# Reshaping an antibody interface with L-fucose mutarotase

Our target is L-fucose mutarotase from Histophilus somni, an enzyme that interconverts the alpha and beta forms of fucose. The site we are looking at combines helical surfaces with a short stretch of strand and neighbouring loops.

Here is the target sequence: MLKGIHPAISPDLLKILAEMGHGDELVLSDAHFPAHQLHHKVVRADGISINSLLTGIAPLFEFDTYTEAPLIMMQAVEGDSLDPAVEQSYLQTIKSAVGNVPKLARMDRFAFYERAKQAYAVVITGETAKYGNIIIKKGVTPVK

And here is our starting binder, an antibody Fv: VH: QITLKESGPTLVKPTQTLTLTCTFSGFPLNPAMLAISWIRQPPGKALEWLASIEYDDFKAYNPSLKSRLTVTKDTSKNQVVLTMTNMDPVDTATYYCARTESTKFDYWGQGTLVTVSS VL: DIQMTQSPSSLSTSVGDRVTITCRASQDIEKYLAWYQQKPGKAPKLLIYDASKLQSGVASRFSGSGSGTDFTFTISSLQPEDVATYFCQQSVLTPRTFGQGTKLEIK

This is the structural model for those sequences.
């Protein structure tokens, strides 16, 4: 445990966050996401919700400003509905940490999976909310 | 040798139900981002995606037509079946089945023209 | 639904000429765009995916560019066998939607 580092951030995840460069993307996936099938670099955060991870990540993470939407979530498949509380809770958690809400885009499941294959890493979490997956894009960390 | 072939009636009367079968070979449906999709093209008009089905029986439908569409599969026969209810003359089109690989339709059947008229 | 608008609707040009076709999406689709060729009476054939990536087995005279909402498809030197209708498809959201097509002829 390090001072200033949220307990949800494992050593492996902290390493990944530090390694990521400008424009690199990180997937925070729900528990059902086929992370190991889609990606070679998978960090497990079993039993940890995406909100808990975002609470810890957002203070350490500069969101990209060169893209229209540094946040990406999945479109619901036909016949399902999105629970607006899921998106709202993720955005509120980010807002509480960084003071603004980055833009969010949706893409369908196959487009999301293809985007995930190109990410820097996938964090498979204990998130149980339907369509509770989010991709975050790293920007340039300001030097004070 | 990846192939897909559509089969079914070529003439349907208004209000009847259309049933089309796609028989595919040269690849299995598997969990990794493969699907069979149905796509139609009215004469001289744009292609319109109708439905898709995956290995896990995961299905997607065009929202504008979802009340009229059903897609099923029989993996033992390498077949996917599209059912479209309450056919109307505006549904006259060539109907294709295609393999969806990730975000693209990479292999297509030859298509079958379905005419809806009395 | 994402609307895909192509221009021109038809084009007549000479063998050896450079051909340019444009496609515009009604909202930002990043690079999630494919181009297809359809010859009369035949099924579509995938040429380009992810805006600029050439499908395996497709001739190098075909290319694509663009991102966001505006995309361009190019044939660097038109060949007689390229007479077809060409159309784009967005691959970011369900339902996947297609442009109306551009009919290419040789004059």
């Amino acid at each position: 445990m390090l001072k200033g580092i949220h307990p949800a951030i494992s050593p492996d995840l902290l390493k990944i966050l530090a390694e990521m460069g400008h424009g690199d993307e990180l997937v925070l996936s729900d528990a059902h996401f086929p992370a190991h099938q889609l990606h070679h670099k998978v960090v497990r955060a079993d039993g940890i919700s995406i909100n808990s991870l975002l609470t810890g990540i957002a203070p350490l993470f500069e969101f990209d400003t060169y893209t229209e939407a540094p946040l990406i979530m999945m479109q619901a498949v036909e016949g399902d509905s999105l629970d607006p509380a899921v998106e709202q809770s993720y955005l509120q958690t980010i807002k509480s940490a960084v003071g603004n809400v980055p833009k969010l885009a949706r893409m369908d499941r196959f487009a999301f999976y293809e985007r995930a294959k190109q990410a820097y890493a996938v964090v498979i979490t204990g998130e149980t909310a339907k369509y509770g997956n989010i991709i975050i894009k790293k920007g340039v960390t300001p030097v004070k | 040798q990846i192939t897909l072939k559509e089969s079914g009636p070529t003439l349907v009367k208004p209000t009847q139900t259309l049933t089309l079968t796609c028989t595919f070979s040269g690849f299995p449906l598997n969990p990794a981002m493969l699907a069979i999709s149905w796509i139609r093209q009215p004469p001289g008009k744009a292609l319109e995606w109708l439905a898709s089905i995956e290995y896990d029986d995961f299905k997607a439908y065009n929202p504008s037509l979802k009340s009229r569409l059903t897609v099923t599969k029989d993996t033992s026969k390498n077949q996917v079946v599209l059912t479209m209810t309450n056919m109307d003359p505006v549904d006259t089109a060539t109907y294709y089945c295609a393999r969806t690989e990730s975000t693209k339709f990479d292999y297509w059947g030859q298509g079958t023209l379905v005419t809806v008229s009395s | 639904d994402i609307q895909m608008t192509q221009s021109p609707s038809s084009l007549s040009t000479s063998v050896g000429d450079r051909v340019t076709i444009t496609c515009r999406a009604s909202q930002d689709i990043e690079k999630y765009l494919a181009w297809y060729q359809q010859k009369p009476g035949k099924a579509p054939k995938l040429l380009i995916y992810d805006a600029s990536k050439l499908q395996s087995g497709v001739a190098s005279r075909f290319s694509g560019s663009g991102s966001g909402t505006d995309f361009t498809f190019t044939i660097s030197s038109l060949q007689p066998e390229d007479v077809a209708t060409y159309f784009c498809q967005q691959s970011v959201l369900t339902p996947r939607t297609f442009g109306q097509g551009t009919k290419l002829e040789i004059k």

Every structure and every effect on binding that follows comes from computation, not from an experiment. Binder residues carry HC or LC for the heavy or light chain, and residues without a prefix belong to the target. Numbering runs sequentially along each chain.

At the centre of the site, nonpolar M107, F110 and A111 lie among charged D108, R109, E114 and R115. Each round tries substitutions on the best design so far, which we call the template.

## Round 1: HC E54I

Applied to the template, HC E54I is predicted to be binding-neutral. This CDR-H2 glutamate forms a salt bridge with R109 and rests against F110, while isoleucine keeps only the F110 contact. New contacts nearby, including HC S52 against F110, may offset the lost charge pair. We keep the starting design.

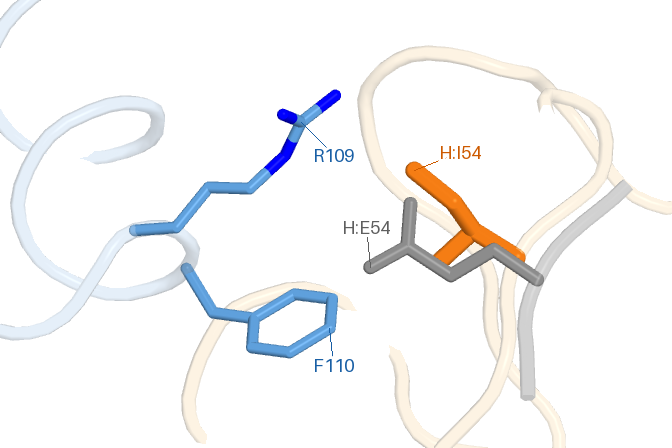
HC E54I beside R109 and F110, with the old side chain gray, the new one orange and target residues blue. In every panel, a dashed line is a polar contact in that particular model; only those that persist from model to model count as bonds in the text.

## Round 2: HC E54Y and HC F58D

Carrying HC E54Y and HC F58D, the binder forms a stronger predicted interaction than the template does. Within CDR-H2, HC Y54 gives up the salt bridge and lies against both R109 and F110. HC D58 trades the phenylalanine's packing with V77 and R109 for salt bridges to R109 and K130.

So R109 still has both an aromatic neighbour and an acidic partner here, perhaps better arranged. We cannot credit either substitution alone, and both enter the template.

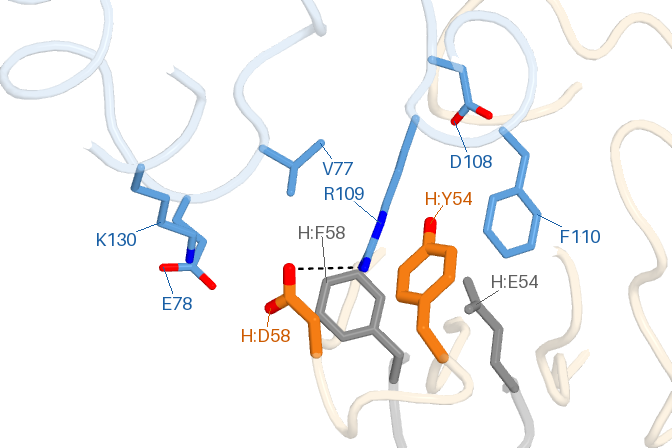
HC E54Y and HC F58D among V77, E78, D108, R109, F110 and K130.

## Round 3: LC V92K

The modelled grip of the LC V92K variant tightens slightly. This CDR-L3 position keeps its backbone hydrogen bond with D108, and lysine restores a contact with M107 that valine lost in the previous round. Its long hydrocarbon stem plausibly supplies the reach. We carry LC K92 forward.

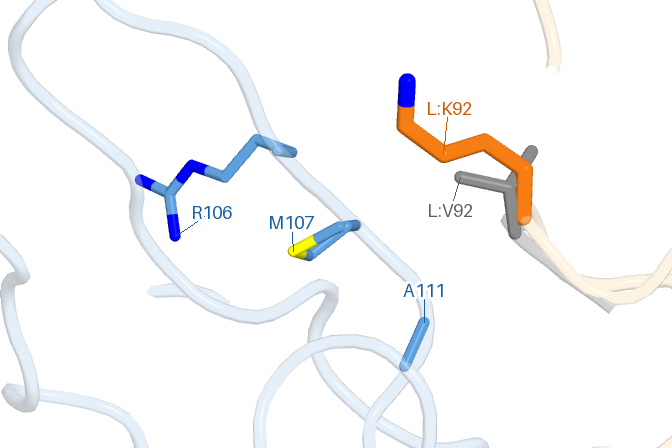
LC V92K beside R106, M107 and A111.

## Round 4: HC Y55V and HC S102Y

With HC Y55V and HC S102Y in place, the binder is expected to underperform the template. In CDR-H2, HC Y55 leans on Y113 and hydrogen-bonds to it, whereas valine finds no lasting contact. In CDR-H3, the new tyrosine spreads across L38, Y113, E114 and K117 but loses serine's hydrogen bond to E114.

The added surface apparently fails to repay these losses, though we cannot separate the two effects. The template stands.

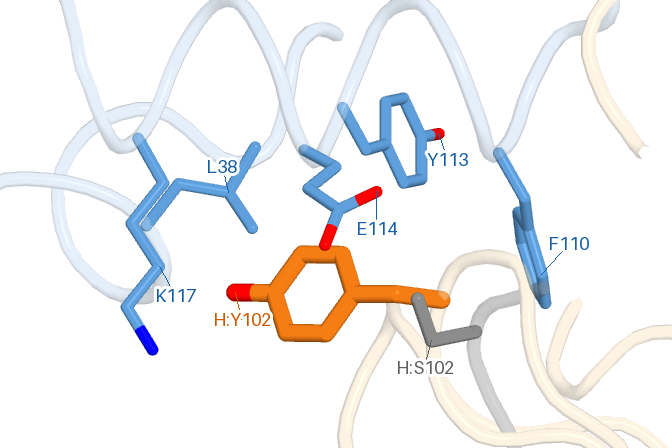
HC S102Y with L38, F110, Y113, E114 and K117.

## Round 5: HC T100W

Here's what HC T100W does to this binder: it sharply lowers predicted affinity. Both side chains meet F110 from CDR-H3, so the much larger tryptophan gains no new partner. Meanwhile, CDR-H1 contacts rearrange, with HC A32 losing P34 and Q37 to its neighbours. That suggests crowding beside F110, and we keep threonine.

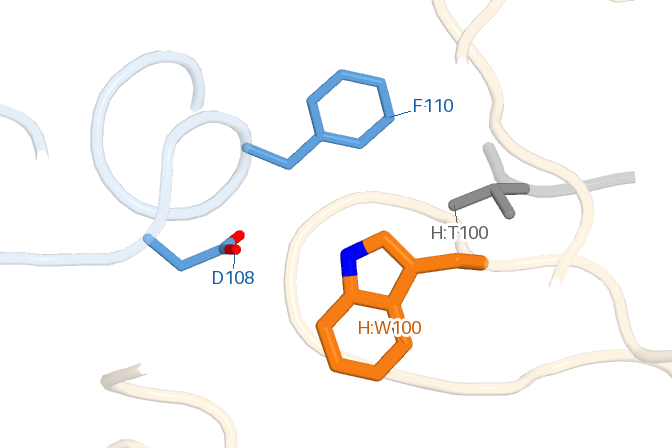
HC T100W beside D108 and F110.

## Round 6: LC L93A and LC R96K

Together, LC L93A and LC R96K weaken computed binding. In CDR-L3, leucine sits against Q75, while alanine only grazes Q75 and D108. Lysine preserves arginine's salt bridge to D108. Lost leucine packing is therefore a reasonable suspect, although this pair does not isolate it. Neither substitution is kept.

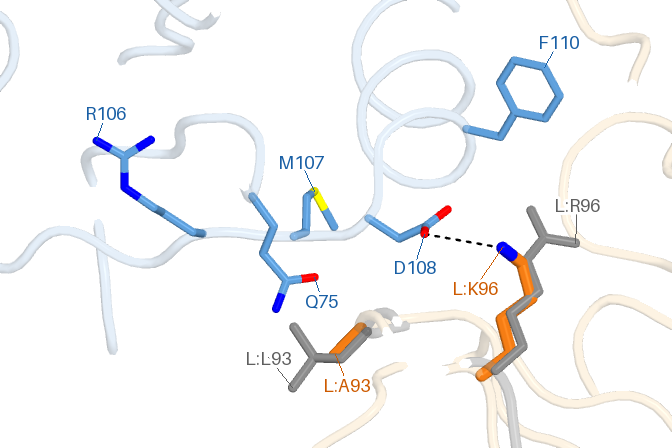
LC L93A and LC R96K with Q75, R106, M107, D108 and F110.

## Round 7: HC K59N

Applied to the template, HC K59N disfavors binding in the model. The CDR-H2 lysine shares a backbone-to-backbone hydrogen bond with E78; asparagine loses it and merely brushes V77. HC Y55 also lets go of Y113. Since asparagine has the same backbone groups, the cost may come from a shift in the loop. Lysine stays.

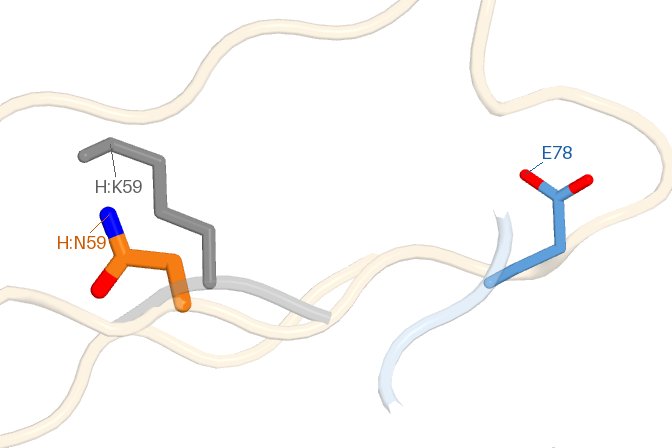
HC K59N beside E78.

## Round 8: LC L93S

The predicted grip of the LC L93S variant probably loosens. Serine replaces leucine's packing against Q75 with a hydrogen bond to the same residue. Such a bond must compete with water and may be worth less than the surface leucine covers. That reading also fits the alanine in round 6, and we retain leucine.

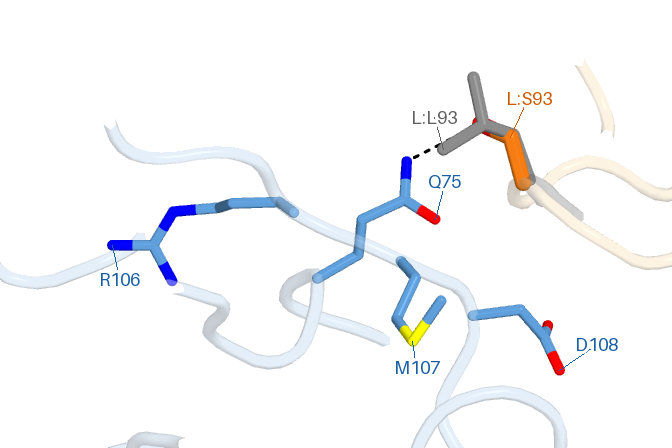
LC L93S with Q75, R106, M107 and D108.

## Round 9: LC R96P

With LC R96P in place, the binder roughly matches the template in predicted binding. Proline gives up the CDR-L3 salt bridge to D108 and has no persistent partner of its own. Elsewhere, HC T103 reaches F110 and LC L93 reaches M107, which may compensate. The template keeps arginine.

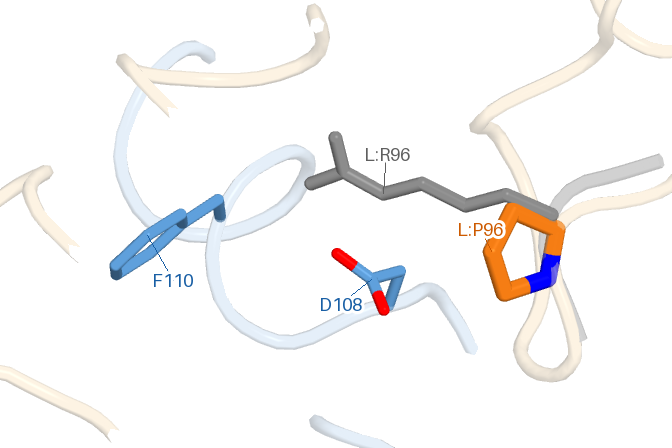
LC R96P beside D108 and F110.

## Round 10: LC K92L

Here's what LC K92L does: it leaves computed affinity about the same. Leucine, like lysine, touches M107 and holds the backbone hydrogen bond with D108. Taken with round 3, this suggests that reaching the methionine matters more than carrying a positive charge. We stay with lysine.

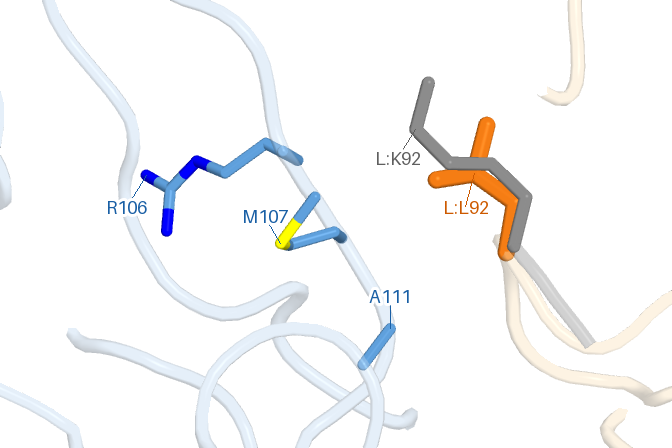
LC K92L beside R106, M107 and A111.

## Round 11: LC Y32F

LC Y32F slightly improves predicted binding. Either ring lies against M107 and A111 from CDR-L1, so the contacts do not explain the difference. One possibility is that shedding the hydroxyl makes the ring easier to bury against these nonpolar residues. LC F32 joins the template.

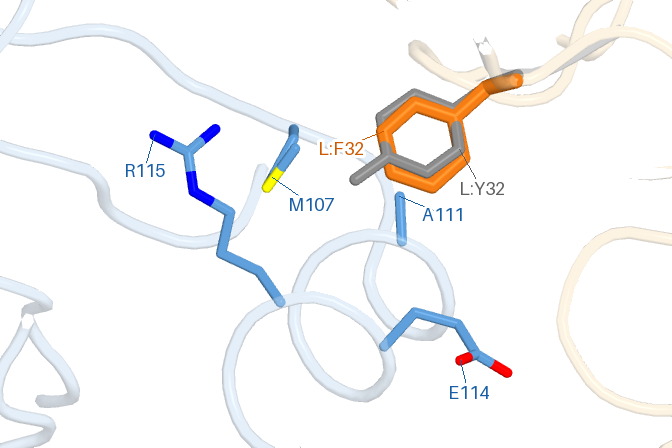
LC Y32F with M107, A111, E114 and R115.

## Round 12: HC D56E

Applied to the template, HC D56E is predicted to disfavor binding. The CDR-H2 aspartate forms a salt bridge with R109, but glutamate loses it and only skims the target's H32. Next door, HC Y55 loses its contacts with F110 and Y113. The charge is unchanged, so the extra methylene seems to upset the geometry. We keep aspartate.

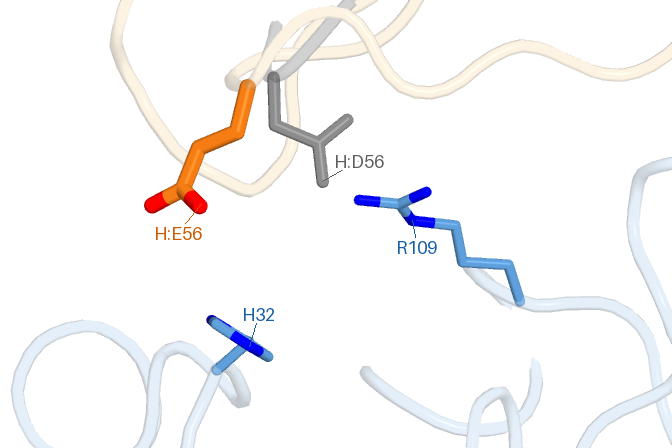
HC D56E with the target's H32 and R109.

## Round 13: LC R96P

Carrying LC R96P, now alongside LC F32, the binder forms a modelled interaction about as strong as the template's. Once again the D108 salt bridge disappears, while HC T103 gains F110 and LC L93 gains M107. The repeat supports the idea that packing elsewhere can stand in for this charge pair. The template is unchanged.

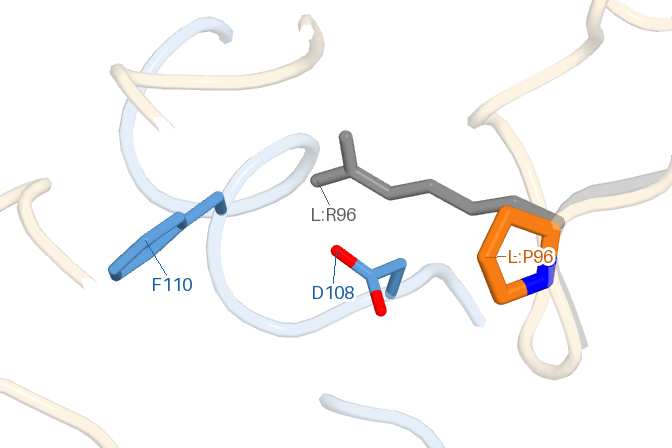
LC R96P with D108 and F110.

## Round 14: LC E30W

The computed grip of the LC E30W variant loosens. In CDR-L1, glutamate pairs with the charge of R115. Tryptophan covers I72, M107 and R115, but cannot form that salt bridge, and contacts in the heavy chain's CDR-H1 shift as well. Matching the charge appears more useful here than adding surface, and glutamate remains.

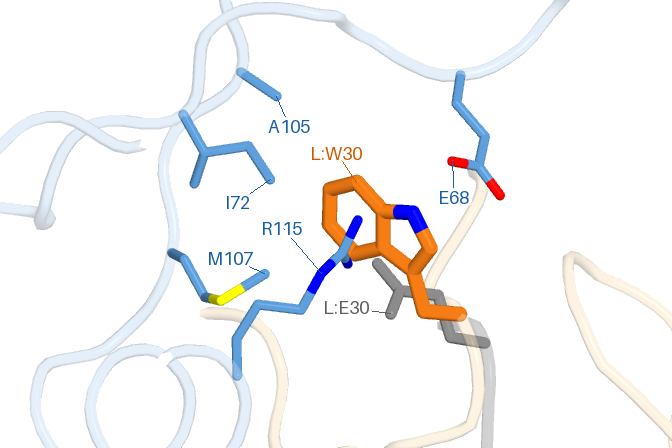
LC E30W among E68, I72, A105, M107 and R115.

## Round 15: HC P31N and HC T103Y

With HC P31N and HC T103Y in place, the binder is predicted to fall far below the template. In CDR-H1, proline and asparagine both make only glancing contact with Q37. In CDR-H3, threonine nestles against A111, whereas tyrosine meets E114 instead. HC Y55 also loses F110 and Y113.

The ring may be too large for threonine's place, or removing proline may alter CDR-H1; we cannot tell which. Neither substitution goes forward.

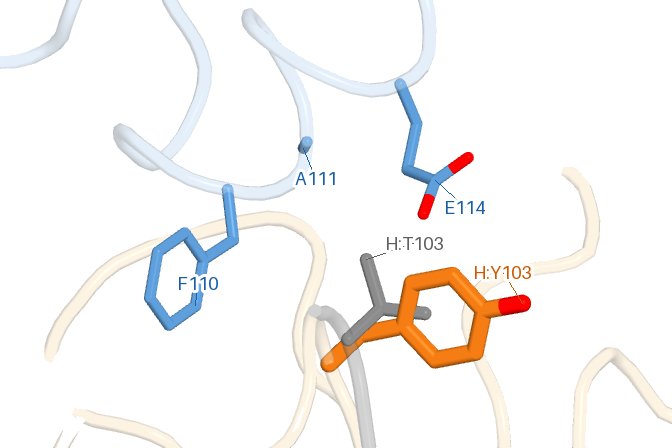
HC T103Y beside F110, A111 and E114.

## What this target wants from a binder

Our best design is the template from round 11, with HC E54Y, HC F58D, LC V92K and LC Y32F. Its predicted binding is far better than that of the start, and its interface is modelled with confidence.

Here is its sequence: VH: QITLKESGPTLVKPTQTLTLTCTFSGFPLNPAMLAISWIRQPPGKALEWLASIYYDDDKAYNPSLKSRLTVTKDTSKNQVVLTMTNMDPVDTATYYCARTESTKFDYWGQGTLVTVSS VL: DIQMTQSPSSLSTSVGDRVTITCRASQDIEKFLAWYQQKPGKAPKLLIYDASKLQSGVASRFSGSGSGTDFTFTISSLQPEDVATYFCQQSKLTPRTFGQGTKLEIK

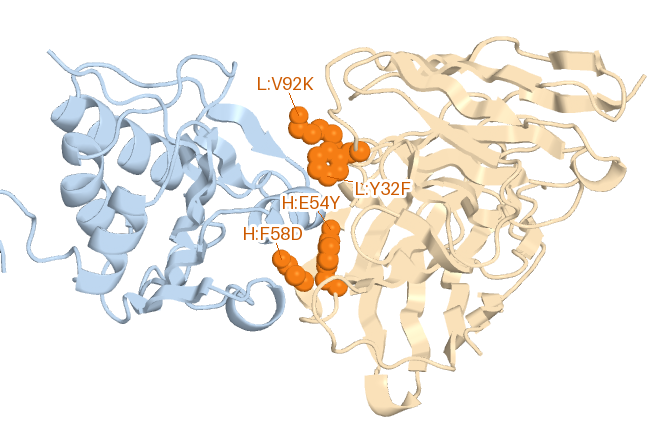
The whole final complex, with the target pale blue, the binder pale orange and the side chains that differ from the start as orange spheres.

Around R109, F110 and Y113, the predictions favor a CDR-H2 that combines aromatic rings with short acids. HC Y54 and HC Y55 supply the packing, while HC D56 and HC D58 pair with R109. In CDR-H3, they favor compact residues: HC T100 against F110, HC S102 bonded to E114 and HC T103 against A111, though the last two are varied only in paired substitutions.

On the light chain, they favor nonpolar contact with M107, from LC F32 and from either lysine or leucine at LC position 92. They also favor LC E30 opposite R115 and, less certainly, LC L93 against Q75. CDR-L3 holds D108 through hydrogen bonds from the LC K92 backbone and LC T94, while the LC R96 salt bridge appears replaceable.

Finally, the predictions argue against tryptophan at HC position 100 or LC position 30, against lengthening HC D56, and against asparagine in place of HC K59. Several variants with weaker predicted binding also lose the contact between HC Y55 and Y113, so with any substitution, we should watch what happens to the rest of the interface.